# Antibody Fv designs against the GTPase Der from Deltaproteobacteria bacterium

Target sequence: MSANNALRVTTGALNDLLAHATARVQPPSDKGKRLKIYYITQPSTRPPTFVCFVNKKELFHFSYQRYLENQIRESFGLSGTPVRIIARERGE

Starting Fv, with each chain numbered sequentially: VH: EVQLQQSGPELEKPGASVKISCMASGYTFTNSAINWVKQSNGKSLEWIGNIFPLFGDTRYNQKFKDKATLTVDKSSSTAYMQLKSLTSEDSAVYYCARDRAVSSSDDDDIYWGQGTSVTVSS VL: DIVMTQSPATLSVTPGDRVSLSCRASQSVLSYLHWYQQKSHESPRLLIKYASESVIPSRFSGSGSGSDFTLSINSVEPEDVGVYYCQNTGIGSVTFGSGTKLEIK

Backbone model:
Amino acid sequence: MSANNALRVTTGALNDLLAHATARVQPPSDKGKRLKIYYITQPSTRPPTFVCFVNKKELFHFSYQRYLENQIRESFGLSGTPVRIIARERGE
Amino acid sequence: EVQLQQSGPELEKPGASVKISCMASGYTFTNSAINWVKQSNGKSLEWIGNIFPLFGDTRYNQKFKDKATLTVDKSSSTAYMQLKSLTSEDSAVYYCARDRAVSSSDDDDIYWGQGTSVTVSS
Amino acid sequence: DIVMTQSPATLSVTPGDRVSLSCRASQSVLSYLHWYQQKSHESPRLLIKYASESVIPSRFSGSGSGSDFTLSINSVEPEDVGVYYCQNTGIGSVTFGSGTKLEIK
């Protein structure tokens, strides 16, 4: 469990996952605006922490965040490991 | 077609700095990260870091975080790598390489520049 | 960092031979492994992505997952001379193997 807390994943692998995940389950929309996730990176570990660069943070609904967390855990063998996702807009 | 055109060879003295350019064409520059790779002695390949042009986000191999600085100029579709405090151990060929595009409509291949030779003389 | 160990270091072959190049990771990289060919005075060229996805229709094929990977050339030709690298592209920092030099007898 705690050994996975330090796992680091490359941005290449994360963005491959992002492409698959968003193709399988389309990001949410609200009032005619659809969440766009431009890029994902992993700035830190303990716990593994991921930043999604998005068009609008308020479109990053909790259910979609949970979906991405589960995709990350499944793809990188992080079952049982808490992961954190943070959304950022341009200029943040 | 995707192309990454790097700047020409550099000959520098110890202690100097050098800035290598990588001009991209044939795709949407802001949609893919640019990686930088060092090749020493024509063999050893080491990843230096990457930059995502749209946000300017950078990640570095810990070994190079105090040696290399990655930047972009979105208006010219050009990525840059600056190497500071040059020593003979920095003599190598340096490559830029495009990651797969994030957009589902772009191709997902990886493309490399032609390389830039840096020679640090005593 | 994940150490990528390639063997053999040099492989001398006759045109038409079927050959296999080995790449072993010090810990699992799942399927996040690329194979490159680098000819003299050229940049690396991607041959295989994600362990087994061929970039070009060719005599090259890749197999393996986890920590053991193989690049196969089903009939070597003189233009295949060069150095072949594997790359961990998924776990930890990006790391490369030391290469296998393919040469013609």
């Amino acid at each position: 469990m705690s050994a996975n807390n330090a796992l680091r994943v490359t941005t290449g692998a994360l963005n491959d996952l992002l492409a698959h995940a968003t193709a399988r389950v389309q990001p949410p929309s609200d009032k005619g605006k659809r969440l766009k996730i431009y890029y994902i990176t992993q700035p830190s570990t303990r716990p593994p922490t991921f930043v999604c660069f998005v068009n609008k943070k308020e479109l990053f609904h909790f259910s979609y965040q949970r979906y991405l967390e589960n995709q990350i855990r499944e793809s990188f063998g992080l079952s049982g490991t808490p992961v954190r996702i943070i959304a950022r807009e341009r200029g943040e | 077609e995707v192309q990454l055109q790097q700047s020409g060879p550099e000959l520098e003295k110890p202690g100097a700095s050098v800035k290598i350019s990588c001009m991209a064409s044939g795709y949407t520059f802001t949609n893919s990260a640019i990686n930088w790779v060092k090749q020493s002695n024509g063999k050893s390949l080491e990843w230096i870091g990457n930059i995502f042009p749209l946000f300017g986000d950078t990640r570095y191999n810990q070994k190079f975080k105090d040696k290399a600085t990655l930047t972009v100029d979105k208006s010219s579709s050009t990525a840059y790598m600056q190497l500071k405090s040059l020593t003979s151990e920095d003599s190598a060929v340096y490559y830029c390489a495009r990651d797969r595009a994030v957009s589902s409509s772009d191709d997902d291949d990886i493309y490399w520049g032609q390389g830039t030779s840096v020679t640090v003389s005593s | 960092d994940i150490v990528m160990t390639q063997s053999p270091a040099t492989l001398s072959v006759t045109p038409g031979d079927r050959v296999s190049l080995s790449c072993r990771a010090s810990q699992s990289v799942l399927s996040y492994l690329h194979w490159y060919q680098q000819k003299s005075h050229e940049s690396p060229r991607l041959l295989i992505k994600y362990a087994s996805e061929s970039v070009i229709p060719s005599r090259f094929s890749g197999s393996g997952s986890g920590s053991d990977f193989t690049l196969s050339i089903n009939s070597v030709e003189p233009e295949d001379v060069g150095v072949y690298y594997c790359q961990n592209t998924g776990i930890g920092s990006v790391t490369f193997g030391s290469g296998t030099k393919l040469e013609i007898k």

All structures and binding effects described here were inferred by computation, not observed in experiments.

## Heavy R59Y + light V94N

The predicted call on heavy R59Y + light V94N was no real difference from the starting design, which remained the baseline. Heavy Arg59, in CDR-H2, had rested against target Pro43, close to the like-charged target Arg8. Tyrosine removed that charge, contacted target Thr11 and hydrogen-bonded to target Thr41. In CDR-L3, light Val94 had leaned on target Thr10, which asparagine only grazed. Gains and losses may have cancelled, but the pair could not be separated.

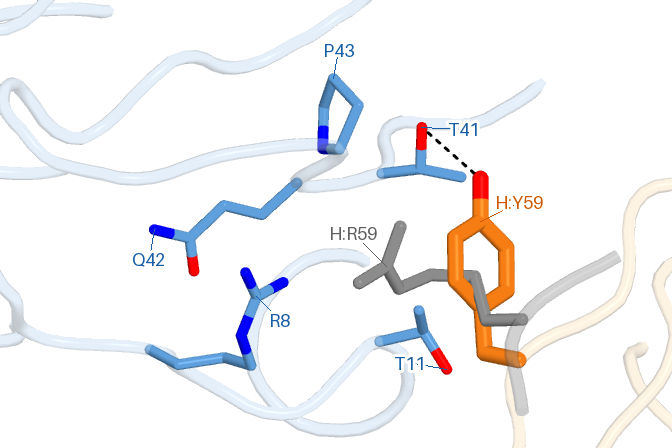
Heavy R59Y near target Arg8, Thr11, Thr41 and Pro43, with the old side chain gray, the new one orange and target residues blue. In every panel, a dashed line is a polar contact in that particular model; the discussion ignores those that don't recur across predictions.

## Heavy S103N + heavy D109G

The mutant bearing heavy S103N + D109G was predicted to stick to the target better than the baseline, and replaced it. Neither CDR-H3 residue had made steady contact before. The longer amide side chain of heavy Asn103 hydrogen-bonded to the backbone of target Ile37, while heavy Gly109 still had no steady partner. The new bond was a plausible cause, but removing an acidic side chain from the loop could also have mattered.

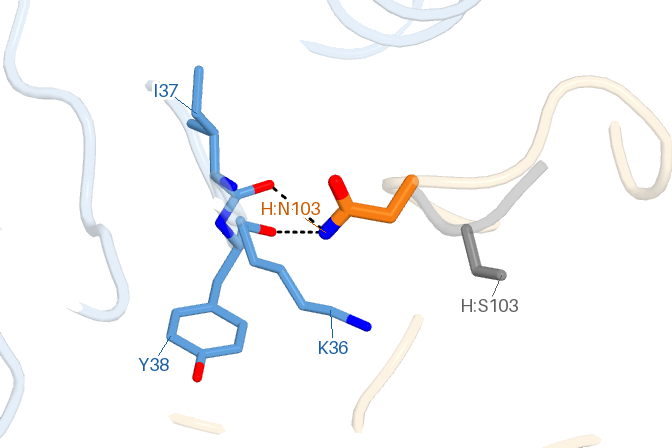
Heavy S103N beside target Lys36, Ile37 and Tyr38.

## Light L30F + light G90N

Next came light L30F + G90N, which greatly worsened predicted binding and was dropped. Light Leu30, in CDR-L1, had lain against target Phe76, and light Gly90, in CDR-L3, had formed a backbone-to-backbone hydrogen bond with target Thr10. The mutant could not be placed reliably on the target. Both mutations added bulk, so crowding at either site was possible.

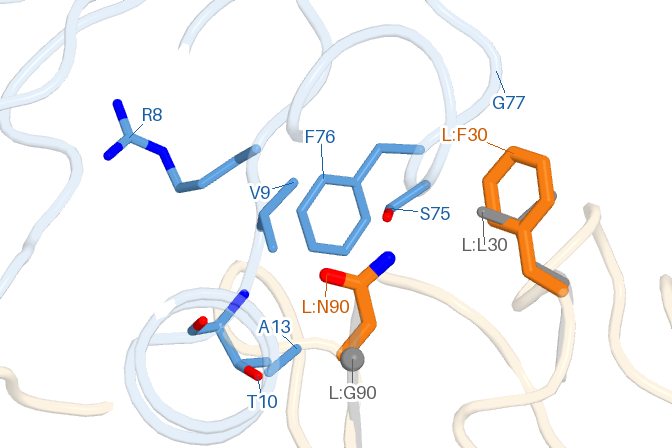
Light L30F + G90N laid onto the baseline's pose, near target Thr10 and Phe76.

## Light I91F

Once light I91F was in the sequence, predicted affinity was higher, and this mutant became the baseline. Light Ile91, in CDR-L3, had contacted only target Leu7, whereas phenylalanine also reached target Val9 and Phe76. The broad ring probably covered this hydrophobic patch more fully. Elsewhere, heavy Phe52 picked up target Thr11 and Asn15, and heavy Phe55 picked up target Tyr39.

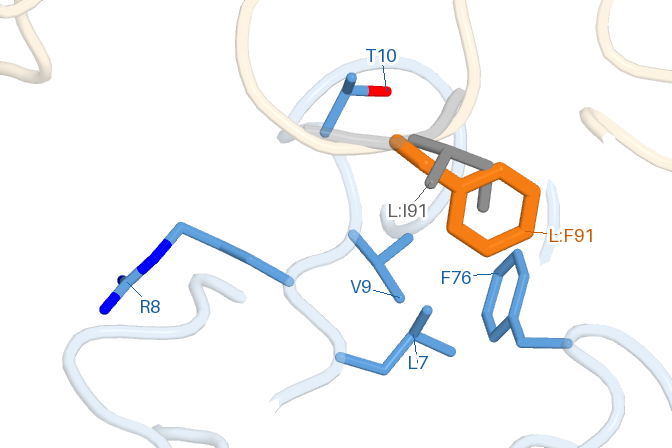
Light I91F among target Leu7, Val9 and Phe76.

## Light Y32F

For light Y32F, the computed call was better binding, and the mutation was carried forward. Light Tyr32, in CDR-L1, had sat against target Ala13 and Phe76 and hydrogen-bonded to the backbone of target Ser75. Phenylalanine gave up that bond but stayed in contact with all these residues. The ring seemed to be what mattered, and the hydroxyl's bond may not have repaid the cost of taking a polar group out of water.

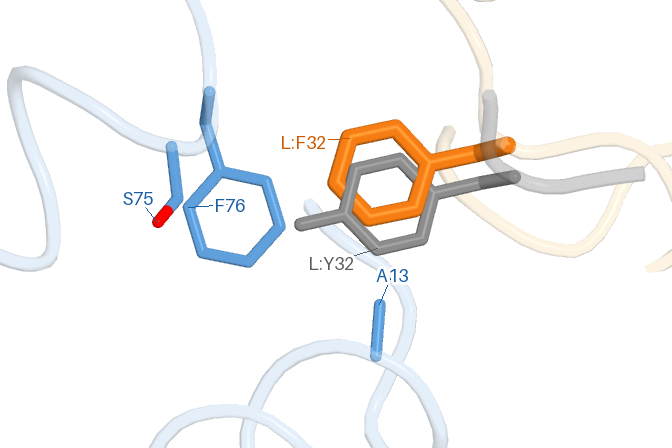
Light Y32F against target Ala13, Ser75 and Phe76.

## Heavy F52W

With heavy F52W, the Fv was predicted to hold the target far more weakly than the baseline, so the mutation was discarded. Tryptophan met the same target residues as this CDR-H2 phenylalanine had: Thr11, Asn15 and Tyr39. Nearby, heavy Phe55 lost target Tyr38. The larger ring may have disturbed a snug fit, although the contacts changed little for so large a drop.

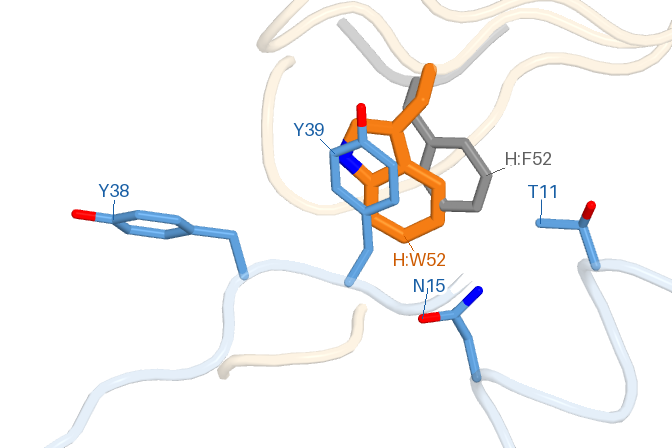
Heavy F52W near target Thr11, Asn15, Tyr38 and Tyr39.

## Heavy L54V

Heavy L54V left modelled binding about where it was, and the baseline kept leucine. Heavy Leu54, in CDR-H2, had rested on target Tyr38. Valine held that contact and added target Tyr39, while heavy Val102 gained target Leu18. Either aliphatic side chain appeared adequate against this aromatic surface, and the extra contacts brought no evident benefit.

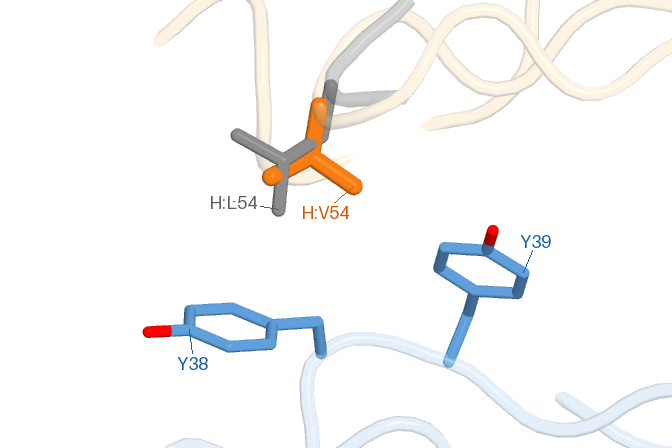
Heavy L54V beside target Tyr38 and Tyr39.

## Heavy F52K + heavy F55N

With heavy F52K + F55N in place, expected affinity was far lower, and neither mutation was kept. Heavy Phe52 had contacted target Thr11, Asn15 and Tyr39, while heavy Phe55 had lain among target Tyr38, Tyr39, Phe53 and Arg90. No dependable model of the mutant complex emerged. A charged lysine and a small polar asparagine probably could not replace rings on so aromatic a surface, though their separate effects were unknown.

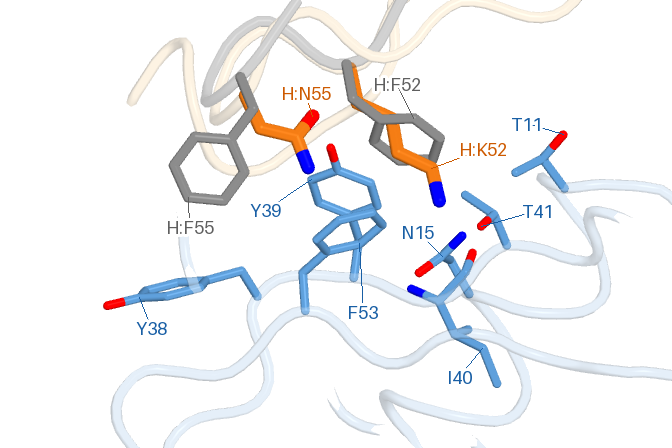
Heavy F52K + F55N laid onto the baseline's pose, near target Thr11, Asn15, Tyr38, Tyr39 and Phe53.

## Light Y50R

The prediction for light Y50R was essentially no difference, so the baseline stood. Light Tyr50, in CDR-L2, had pressed against target Asp16 and hydrogen-bonded to it. Arginine formed a salt bridge with the same aspartate. One polar interaction apparently substituted for another, and the added charge may have offered little because heavy Arg100 already paired with target Asp16.

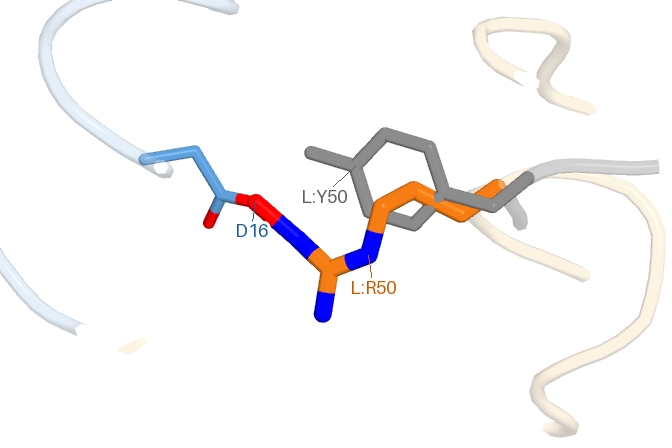
Light Y50R facing target Asp16.

## Light G90L

The mutant carrying light G90L was predicted to bind far less well than the baseline and was set aside. Leucine preserved the glycine's backbone hydrogen bond with target Thr10 and added a contact with target Phe76, while heavy Phe55 lost target Tyr38. These changes did not readily explain the size of the drop. CDR-L3 may have needed glycine's small size or backbone freedom here, which would also fit the earlier mutant containing light G90N.

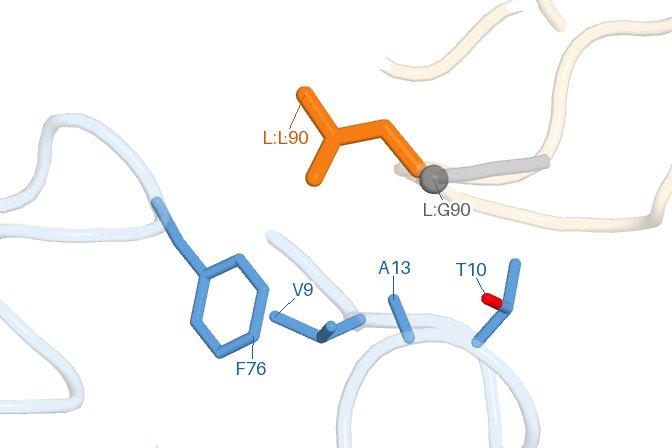
Light G90L near target Val9, Thr10, Ala13 and Phe76.

## Heavy N103L + light G90S

Heavy N103L + light G90S sharply worsened computed binding and went no further. In the baseline, heavy Asn103 had hydrogen-bonded to the backbone of target Ile37, and light Gly90 to that of target Thr10. The mutant's position on the target was uncertain. A leucine side chain cannot form the asparagine's bond, and even serine may have been too much at light position 90, but either mutation could have been responsible.

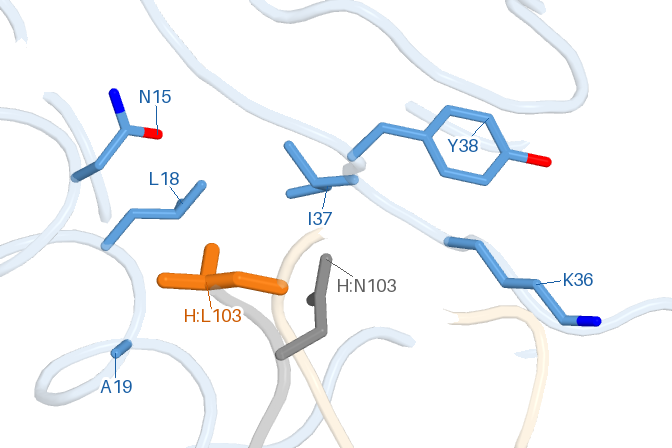
Heavy N103L near target Asn15, Leu18, Lys36, Ile37 and Tyr38.

## Light V94T

After light V94T was introduced, predicted affinity was lower, and valine was retained. In this baseline light Val94 only brushed target Thr10, as did the similarly shaped but more polar threonine. Farther away, heavy Asn103 gained a hydrogen bond to the backbone of target Tyr38, and heavy Phe52 lost target Asn15. The local contacts did not explain the decline, and polarity was no sure answer, since the earlier pair containing light V94N had been neutral.

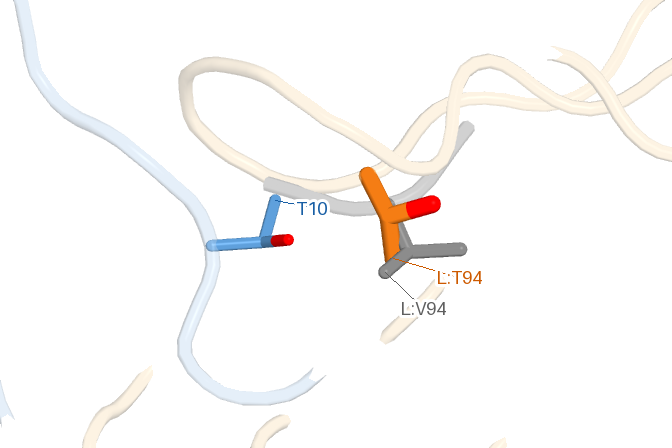
Light V94T beside target Thr10.

## Light Y50V

On light Y50V, the predicted call was worse binding, and the baseline was unchanged. Valine lost the tyrosine's hydrogen bond and packing with target Asp16 and found no steady partner. Heavy Phe52 also lost target Thr11 and Asn15, and heavy Phe55 lost target Tyr39. Since arginine had been tolerated, this position seemed to need a side chain long and polar enough to engage the aspartate.

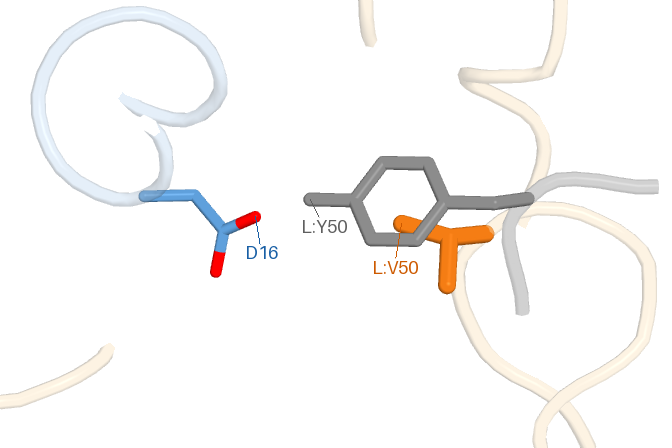
Light Y50V opposite target Asp16.

## Heavy F52Y

The Fv bearing heavy F52Y was expected to grip the target less well than the baseline, so phenylalanine stayed. Tyrosine kept the contacts with target Thr11, Asn15 and Tyr39, but its hydroxyl formed no new hydrogen bond. The contacts alone gave no reason for the loss. Together with the larger drop for tryptophan, it suggested a site with little tolerance for a bigger or more polar ring.

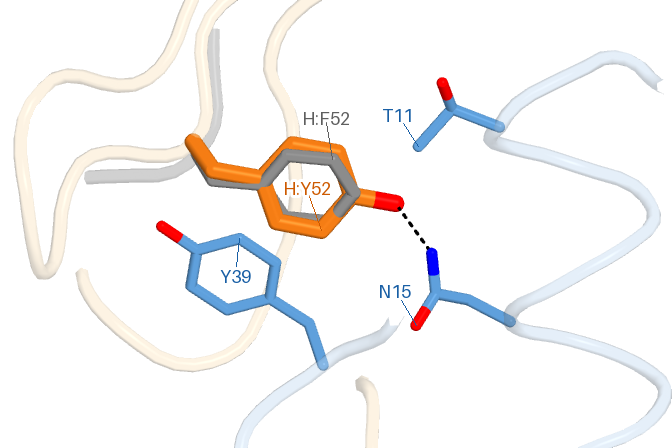
Heavy F52Y among target Thr11, Asn15 and Tyr39.

## Light F91V

Light F91V weakened modelled binding by a wide margin and was not adopted. Where light Phe91 had covered target Leu7, Val9 and Phe76, valine only skimmed target Leu7, Arg8 and Thr10. The heavy-chain contacts that had arrived with light I91F also disappeared, although heavy Phe52 regained target Tyr38 and light Val94 settled against target Thr10. Valine was probably too small for the patch, matching phenylalanine's earlier advantage over isoleucine.

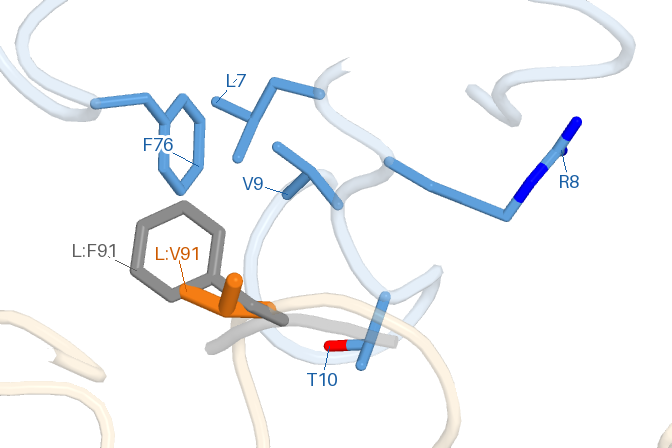
Light F91V near target Leu7, Arg8, Val9, Thr10 and Phe76.

## Heavy A101G + light G92P

Once heavy A101G + light G92P were present, computed affinity was much lower, and both were dropped. Heavy Ala101, in CDR-H3, had made only glancing contact with target Ala19, while light Gly92, in CDR-L3, had shared a backbone hydrogen bond with target Arg8. The mutant yielded no trustworthy binding arrangement. Proline restricts the backbone and lacks an amide hydrogen, so it may have disrupted that pairing, but a more flexible CDR-H3 could also have contributed.

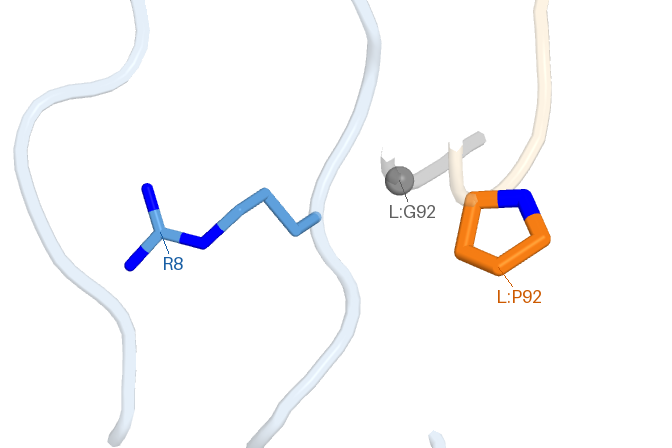
Light G92P beside target Arg8.

## Light F91H + light G92D

For light F91H + G92D, the predicted call was far worse, and the baseline held. The mutations replaced the ring covering target Leu7, Val9 and Phe76 and the glycine bonded to the backbone of target Arg8. How the mutant would sit on the target was unresolved. Histidine may have been too polar for the patch, or aspartate may have strained the loop despite the nearby positive charge.

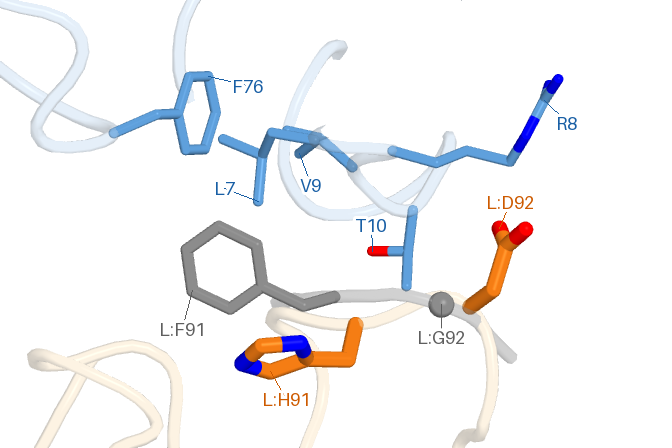
Light F91H + G92D near target Leu7, Arg8, Val9, Thr10 and Phe76.

## Final design

The best design combined heavy S103N + D109G with light Y32F + I91F. It was predicted to bind far better than the starting Fv, and its interface was modelled with confidence.

Final sequence: VH: EVQLQQSGPELEKPGASVKISCMASGYTFTNSAINWVKQSNGKSLEWIGNIFPLFGDTRYNQKFKDKATLTVDKSSSTAYMQLKSLTSEDSAVYYCARDRAVNSSDDDGIYWGQGTSVTVSS VL: DIVMTQSPATLSVTPGDRVSLSCRASQSVLSFLHWYQQKSHESPRLLIKYASESVIPSRFSGSGSGSDFTLSINSVEPEDVGVYYCQNTGFGSVTFGSGTKLEIK

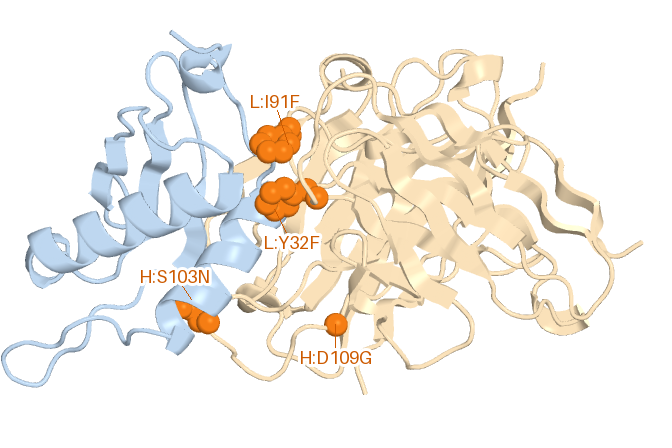
The whole final complex, with the target pale blue, the binder pale orange and side chains that differ from the start as orange spheres.

## What the target wants from a binder

The predictions favored phenylalanine at light 91, covering target Leu7, Val9 and Phe76, and at light 32, against target Ala13, Ser75 and Phe76. They also favored keeping the CDR-L3 backbone paired with target Thr10 and Arg8 through light Gly90 and Gly92. Every mutant that replaced either glycine fared far worse, though only light G90L was tested alone.

On the heavy chain, the predictions favored a plain phenyl ring at position 52. Heavy Phe55 covered target Tyr38, Tyr39 and Phe53, and leucine or valine served at heavy 54. Heavy Asn103 reached the backbone of target Ile37, although its benefit was never separated from that of heavy Gly109. Target Asp16 was met by heavy Arg100 and preferred a long hydrogen-bond donor, tyrosine or arginine, at light 50.

The changes to avoid, according to the predictions, were larger or more polar rings at heavy 52, valine at light 50 or 91, threonine at light 94, and added bulk at the CDR-L3 glycines.